The starting design is a nanobody that sits across a patch of strands and loops on a haemolysin-type calcium binding-related domain-containing protein from Pseudomonas.

Target sequence: MTARASTAGNDTLTGSSTNDRLQGGKGNDLLQGGDGADIYVFAAGDGQDTINNFSATPDDTDVLSIEGISATNLWLSRDGNNLVIDVTGSDDRVTVKDWYLGSAQKIDVIQAGGASLYANAVDNLVNAMATFGAPAGGEINLTQSQREQLNTVIAANWH

Starting design: QVQLVESGGGLVQPGGSLRLSCAASGFTFRKYAMTWVRQAPGKGPEWIADILKRMPLPRDDSTKGRFTISRDNAKNTLYLQMTSLKPEDTALYYCTALDVSDKDGSNSPEYRGPGTQVTVSS

Here is the predicted structure of the unmutated complex.
Amino acid sequence: MTARASTAGNDTLTGSSTNDRLQGGKGNDLLQGGDGADIYVFAAGDGQDTINNFSATPDDTDVLSIEGISATNLWLSRDGNNLVIDVTGSDDRVTVKDWYLGSAQKIDVIQAGGASLYANAVDNLVNAMATFGAPAGGEINLTQSQREQLNTVIAANWH
Amino acid sequence: QVQLVESGGGLVQPGGSLRLSCAASGFTFRKYAMTWVRQAPGKGPEWIADILKRMPLPRDDSTKGRFTISRDNAKNTLYLQMTSLKPEDTALYYCTALDVSDKDGSNSPEYRGPGTQVTVSS
């Protein structure tokens, strides 16, 4: 696995056809793993990053690792063809480009807070969160009943 | 029919090691995400390790790196290597299997074995 990391600033990290670990760091970064099994790393304070995860090798495993942030602090939504993951209470955001165009664009698993969310379960969360209105930069005012409904869906889909 | 059968549990002293096995049949093993889950009496399930295809997935768990998941797709067998065992590790350990190969699909059923007991005691 080839590790690739950048410093602060708005960077573009492009992986190879081998397995890559891409960590954009602070700033608004574009991460492109290419073929192979890739790990994309996003942490609190990283800003607004975009992942272009097109892969011609569907047997490889691609991972989005969201470090230092609990699954309960993530808000998942669909914007056009993209999957958008907002961190509640901040401006941090990860966009997975063209997630909805087909399986070649989808990341196999998203990890946060020591838990795993597999790609085929992502829309359970997107659909549940959409019932509460469009997220706005991670600030959502939920009633107690809405919070309980959401927590049930989170617990059912994050392993 | 799908079967998951765990083995390798037993009584072990603190500081000891065990290797758990989960033998799988009735499905295309290599296509499934496999996990180890433990459940102590009076507690909820704890997912301790998972492996997707050939990639162990990182987890922040109470085992603190003492447990290693692996799989042998030729033998349809999942493993958990446990080291530095503590009394807190006493639980029923079971494996699960989930077909995640269709990333566009809806949720697939999750299969679970009956488990193997691990008891860490002096």

Numbering runs sequentially along each chain, not by an antibody scheme. The binder's A33, L52, L57, L98 and V100 gather around target Y118, and its D50 hydrogen-bonds to target S116 and Y118. Binder K53 in CDR2 and K103 in CDR3 both form salt bridges with target D108, while framework W47 rests against target H159.

All structures and binding outcomes here are computational estimates, and none has been measured. Each candidate is made from and compared with the reference, the best design so far.

## Candidate 1: R59L + S106Y

Binder R59 in CDR2 hydrogen-bonds to the backbone of target G114 and H159, while S106 in CDR3 only grazes target N120. The candidate ranks lower. L59 loses those bonds and merely brushes target Q111, Y106 stays peripheral, and binder L52 leaves target Y118. Losing the arginine is the likelier cause, though neither mutation is tested alone.

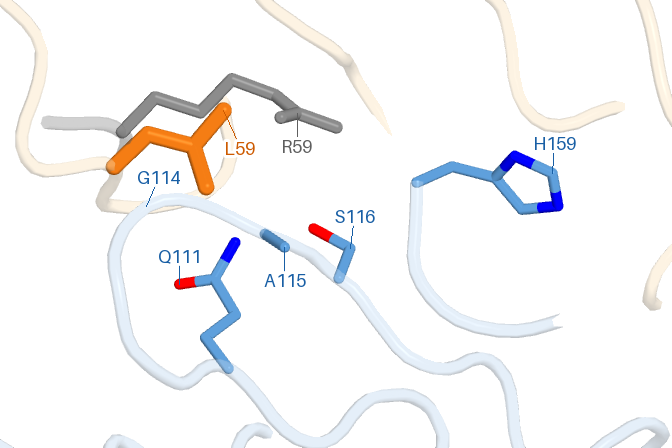
R59L near target Q111, G114 and H159, with the old side chain gray, the new one orange and target residues blue. Each close-up shows one of several predicted models, with close polar atoms joined by dashes; the text follows the consensus of the predictions, so the two can differ.

## Candidate 2: R59S + D104L

Binder R59, with its bonds to the target backbone, changes alongside CDR3's D104, which forms a salt bridge with target K106. Predicted affinity is far lower. No reliable pose emerges, plausibly because serine lacks arginine's reach and leucine cannot pair with a lysine's charge.

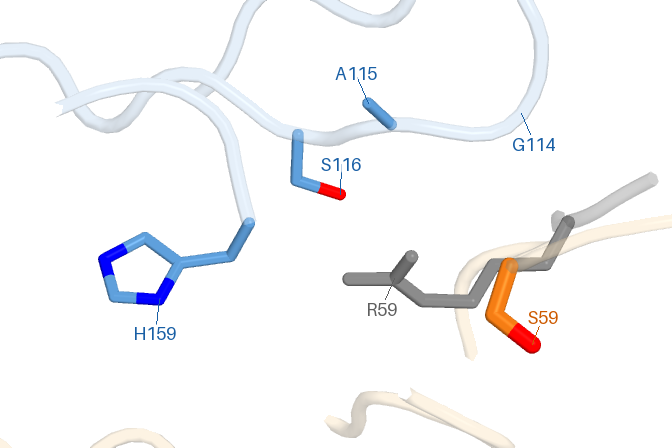
R59S laid onto the reference pose, near target G114, S116 and H159.

## Candidate 3: A33W + P58Q + K103I

A33 in CDR1 touches target Y118, and P58 in CDR2 meets target Q111. Binder K103 pairs with target D108 and hydrogen-bonds to the backbone of target S103 and K106. These mutations are predicted to impair binding severely. The binder cannot be placed with confidence, so crowding by tryptophan, a looser CDR2 and the lost charge all remain possible causes.

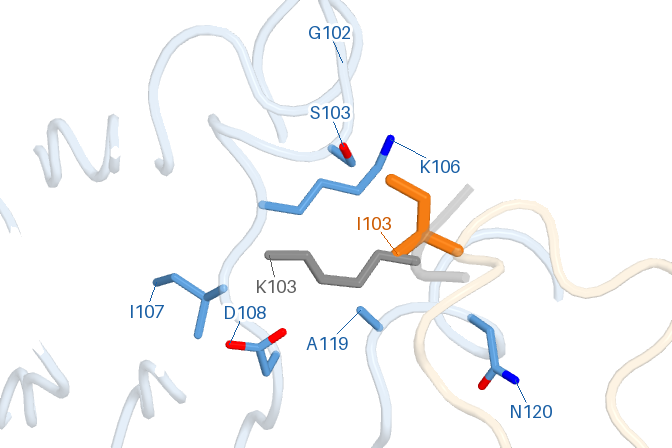
K103I among target S103, K106, D108 and A119.

## Candidate 4: L52D + D102E

L52 in CDR2 lies against target T61, V109 and Y118, with a backbone hydrogen bond to T61. D102 in CDR3 skims target N120. Predicted affinity is essentially unchanged, and the reference stays. D52 gives up the V109 and Y118 packing and sits near the like charge of target D108. New hydrogen bonds, from D52 to target T61 and from binder R59 to target S116, may offset those costs.

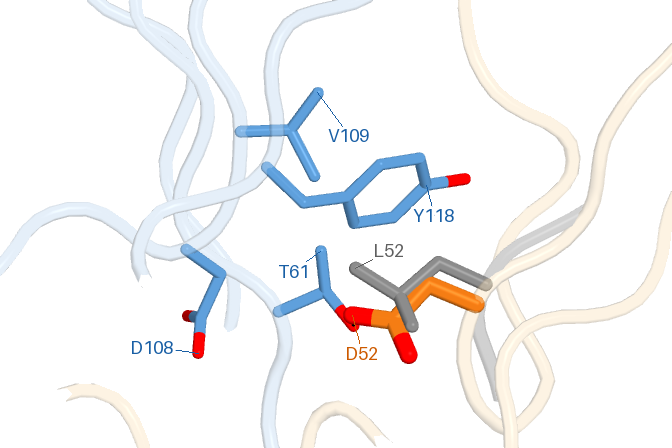
L52D beside target T61, D108, V109 and Y118.

## Candidate 5: L98I

L98 in CDR3 rests on target Y118. The candidate ranks about level with the reference and is not kept. I98 also reaches target H159, and binder D99 and S108 gain hydrogen bonds to target N120, but binder L57 loses touch with Y118. The gains and the loss may roughly cancel.

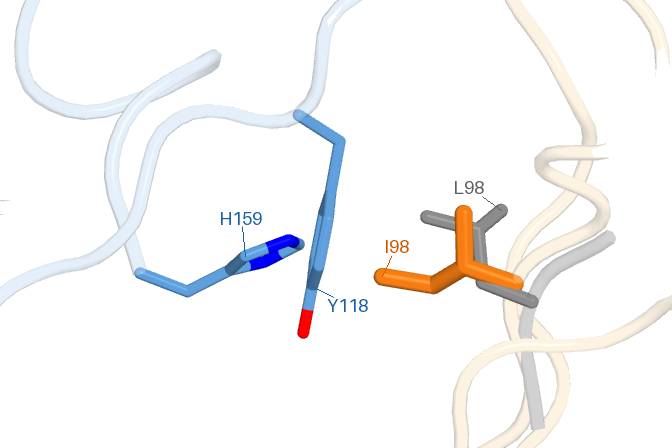
L98I with target Y118 and H159.

## Candidate 6: L57A

L57 in CDR2 covers the target's strand residues V109 and Y118. Trimming it to alanine is predicted to weaken binding greatly. The complex has no dependable arrangement, which suggests that leucine supplies nonpolar contact that a methyl group cannot replace.

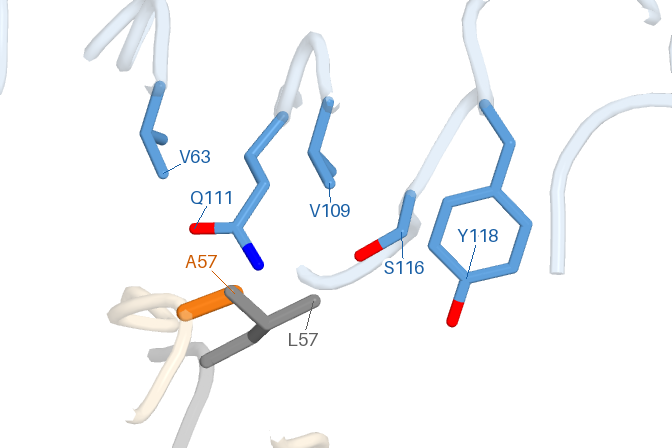
L57A facing target V63, V109 and Y118.

## Candidate 7: R59N + D99G

Binder R59 reaches the backbone of target G114 and H159, whereas D99 in CDR3 hardly meets target N120. This pair ranks far lower. Its pose is uncertain. Asparagine may be too short to make arginine's bonds, and glycine may make CDR3 too flexible.

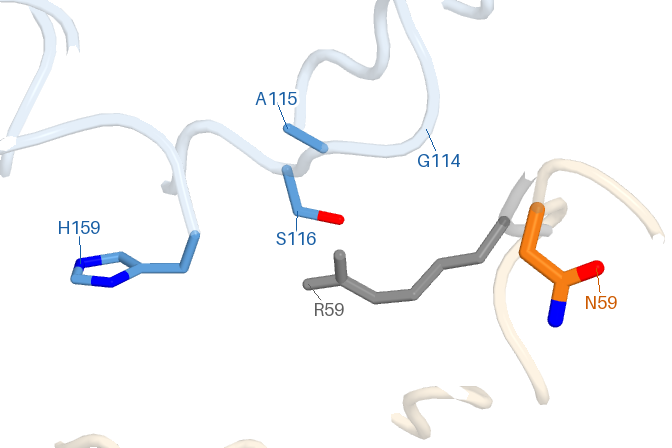
R59N near target G114, S116 and H159.

## Candidate 8: D102E + K103L

Binder D102 is at the fringe near target N120, while binder K103 engages target S103, K106, D108 and A119. Predicted affinity is lower. L103 holds no lasting contact, and the neighboring D104 loses its salt bridge to target K106. E102 stays marginal, as in candidate 4, so the missing lysine is the more probable cause.

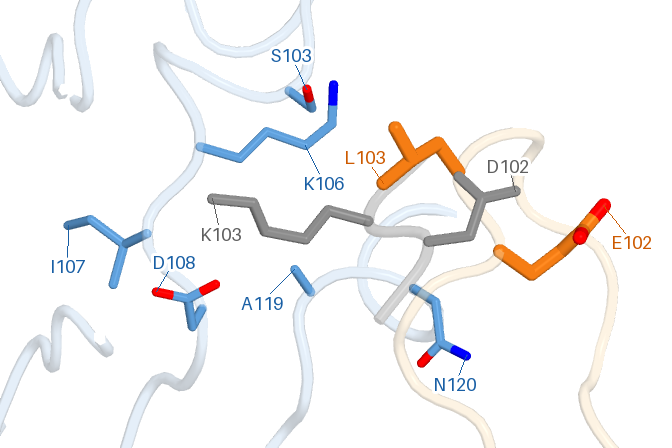
K103L and D102E with target S103, K106, D108 and N120.

## Candidate 9: M55H + D99Q + D102Q

M55 in CDR2 leans on target T61, and the CDR3 aspartates just brush target N120. The combination is predicted to impair binding sharply. No trustworthy pose is available to explain why. Histidine may fit less well than flexible methionine, or the aspartates may help shape their loop.

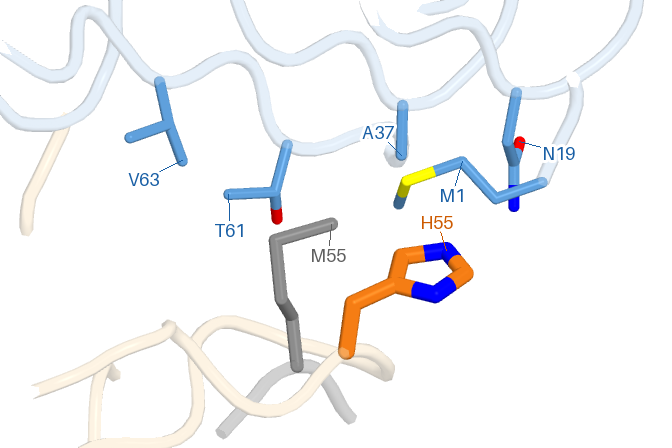
M55H near target A37, T61 and V63.

## Candidate 10: R59W + K103V + G105L

Binder R59 and K103 both hydrogen-bond to the target backbone, and K103 also pairs with target D108. G105 in CDR3 scarcely reaches target N120. The candidate ranks far lower, with no settled placement on the target. Removing both long, basic side chains probably costs polar anchors in CDR2 and CDR3 at once, though G105L may contribute.

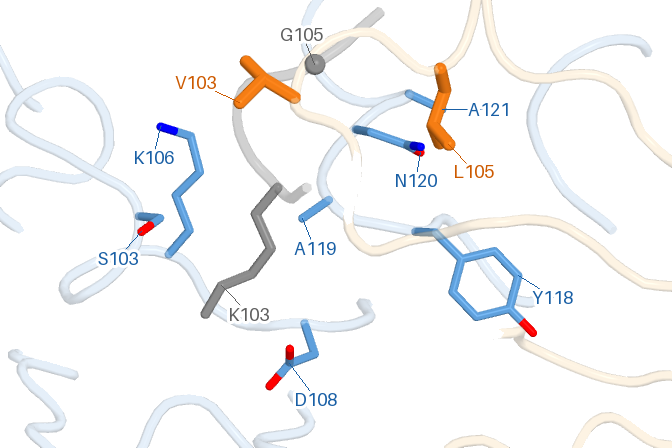
K103V and G105L laid onto the reference pose, near target K106, D108 and N120.

## Candidate 11: A33V + K53R + S108N

Binder A33 touches target Y118. Binder K53 pairs with target D108 and hydrogen-bonds to the backbone of target P58, D59 and D60, while S108 in CDR3 grazes target N120. Together the mutations are predicted to improve binding, and this becomes the reference.

R53 keeps the salt bridge and the bonds to D59 and D60, and adds one to target T61. V33 stays on Y118, and N108 remains peripheral. Binder M55 gains target V63 and binder R59 bonds to target S116, while binder L52 and L57 leave Y118 and K103 loses its packing against target S103. Arginine's broad, hydrogen-donating tip may suit this acidic loop, but its effect is not isolated.

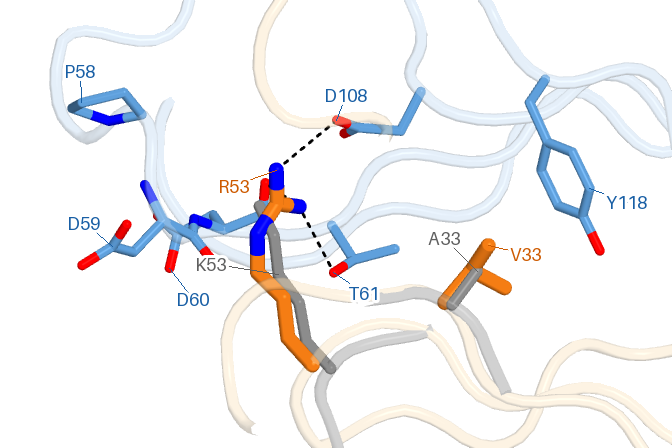
K53R and A33V with target D59, D60, T61, D108 and Y118.

## Candidate 12: R54S + L98I

R54 in CDR2 has no persistent contact with the target, and binder L98 sits against target Y118. Predicted affinity is higher, so both mutations carry forward. I98 again adds target H159, binder D104 and E110 gain hydrogen bonds to target S103 and H159 respectively, and S54 stays unengaged. Since L98I alone is neutral in candidate 5, the gain may depend on R54S or on the changed background. The contacts do not settle which.

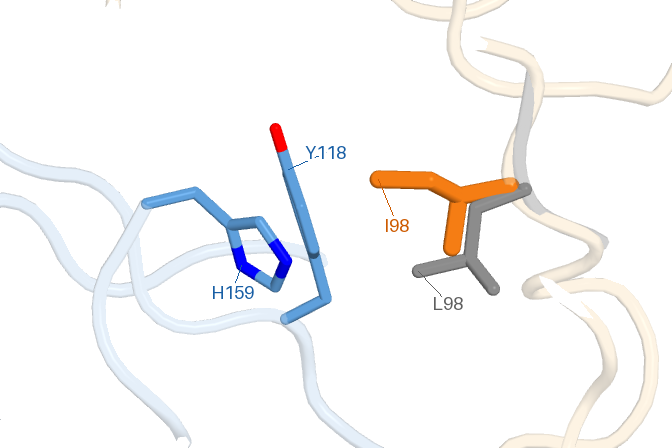
L98I beside target Y118 and H159.

## Candidate 13: V100Y

V100 in CDR3 contacts target Y118. Tyrosine here is predicted to strengthen binding and joins the reference. Y100 spreads over target D108, Y118, A119 and N120 and hydrogen-bonds to D108. Binder K103 gives up A119, and binder D104 now lies against target S103, bonding to its backbone. The ring probably fills space that valine leaves open, with a hydroxyl suited to the acidic edge.

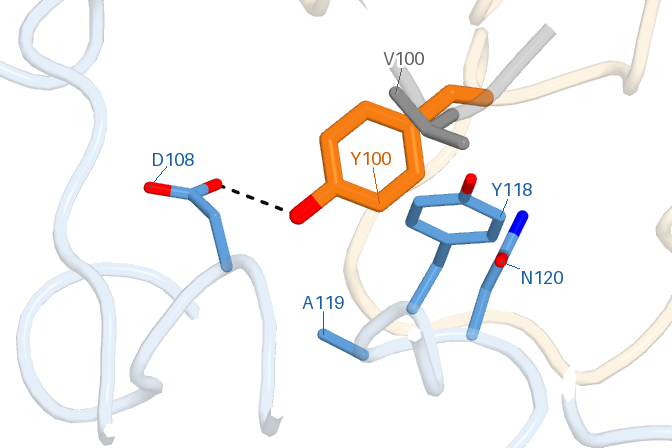
V100Y with target D108, Y118, A119 and N120.

## Candidate 14: K103G

Binder K103 still pairs with target D108 and hydrogen-bonds to the backbone of target S103 and K106. With glycine, predicted affinity is far lower. G103 makes no stable contact, and binder D104 loses its hold on both S103 and K106. This single mutation suggests that the lysine anchors the loop and positions its neighbor, consistent with candidate 8.

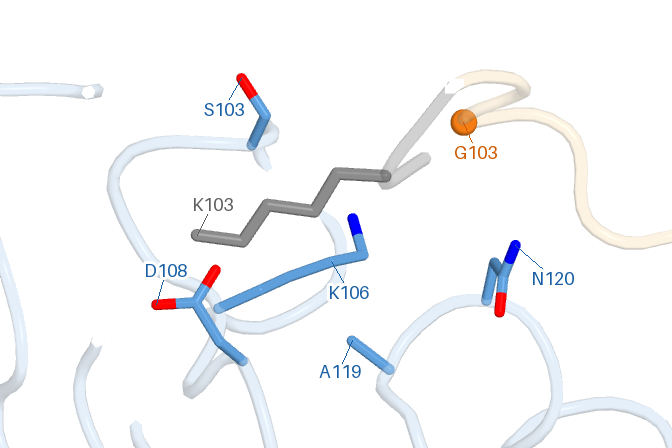
K103G among target S103, K106 and D108.

## Candidate 15: L57F

In the current reference, binder L57 rests on target V109. The candidate ranks far lower and is dropped. F57 touches target V63, V109 and Q111, and binder D50 and L52 gain packing against target Y118. However, D50 loses its hydrogen bond to target S116, and binder M55 and P58 come away from target I39 and V63. The ring may displace the surrounding CDR2. Taken with L57A, this points to a narrow size preference.

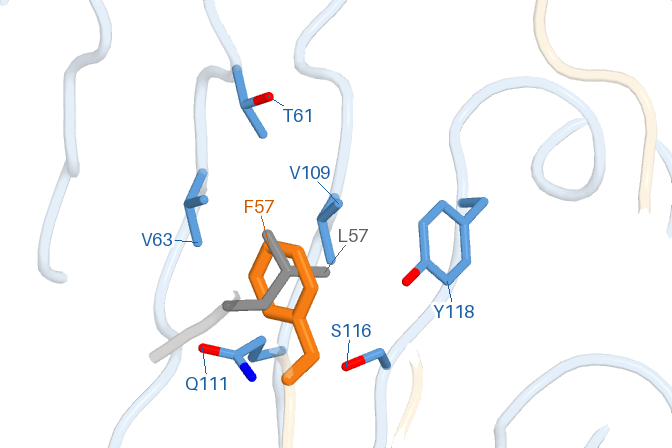
L57F facing target V63, V109, Q111 and S116.

## The final design

The best design is candidate 13, which carries A33V + K53R + R54S + L98I + V100Y + S108N. It ranks far higher than the start, and its interface is predicted with confidence.

Final sequence: QVQLVESGGGLVQPGGSLRLSCAASGFTFRKYVMTWVRQAPGKGPEWIADILRSMPLPRDDSTKGRFTISRDNAKNTLYLQMTSLKPEDTALYYCTAIDYSDKDGSNNPEYRGPGTQVTVSS

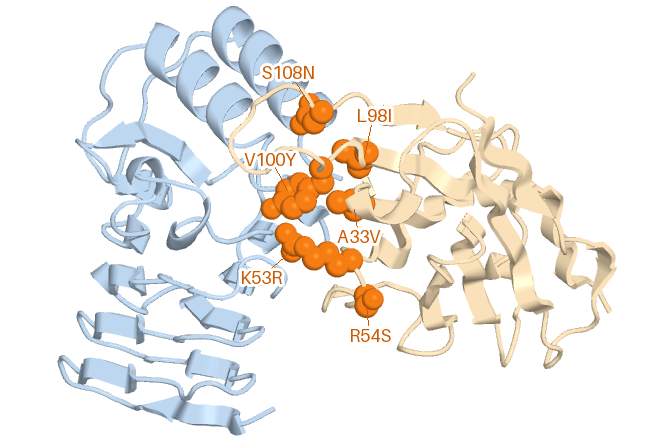
The whole final complex, with the target pale blue, the binder pale orange and side chains that differ from the start as orange spheres.

## What this target wants

The predictions favor nonpolar packing around target Y118, supplied by binder V33, I98 and Y100, with D50 hydrogen-bonding alongside. Tyrosine at binder position 100 is the only improvement traced to a single mutation. Against target V109, they favor a medium-sized leucine at binder position 57.

Around that center, they favor long, basic side chains. Binder R53 and K103 pair with target D108 and bond to nearby loop backbones, while binder R59 reaches the backbone of target G114 and H159. Every candidate lacking R59 ranks lower, although each also carries other mutations. An acidic D104 on the binder complements target K106.

The changes to avoid, on these predictions, are replacing binder K103 or R59 with uncharged residues, and either shrinking L57 to alanine or enlarging it to phenylalanine. Extra contact at one position is not expected to help if it pulls neighboring residues off the target.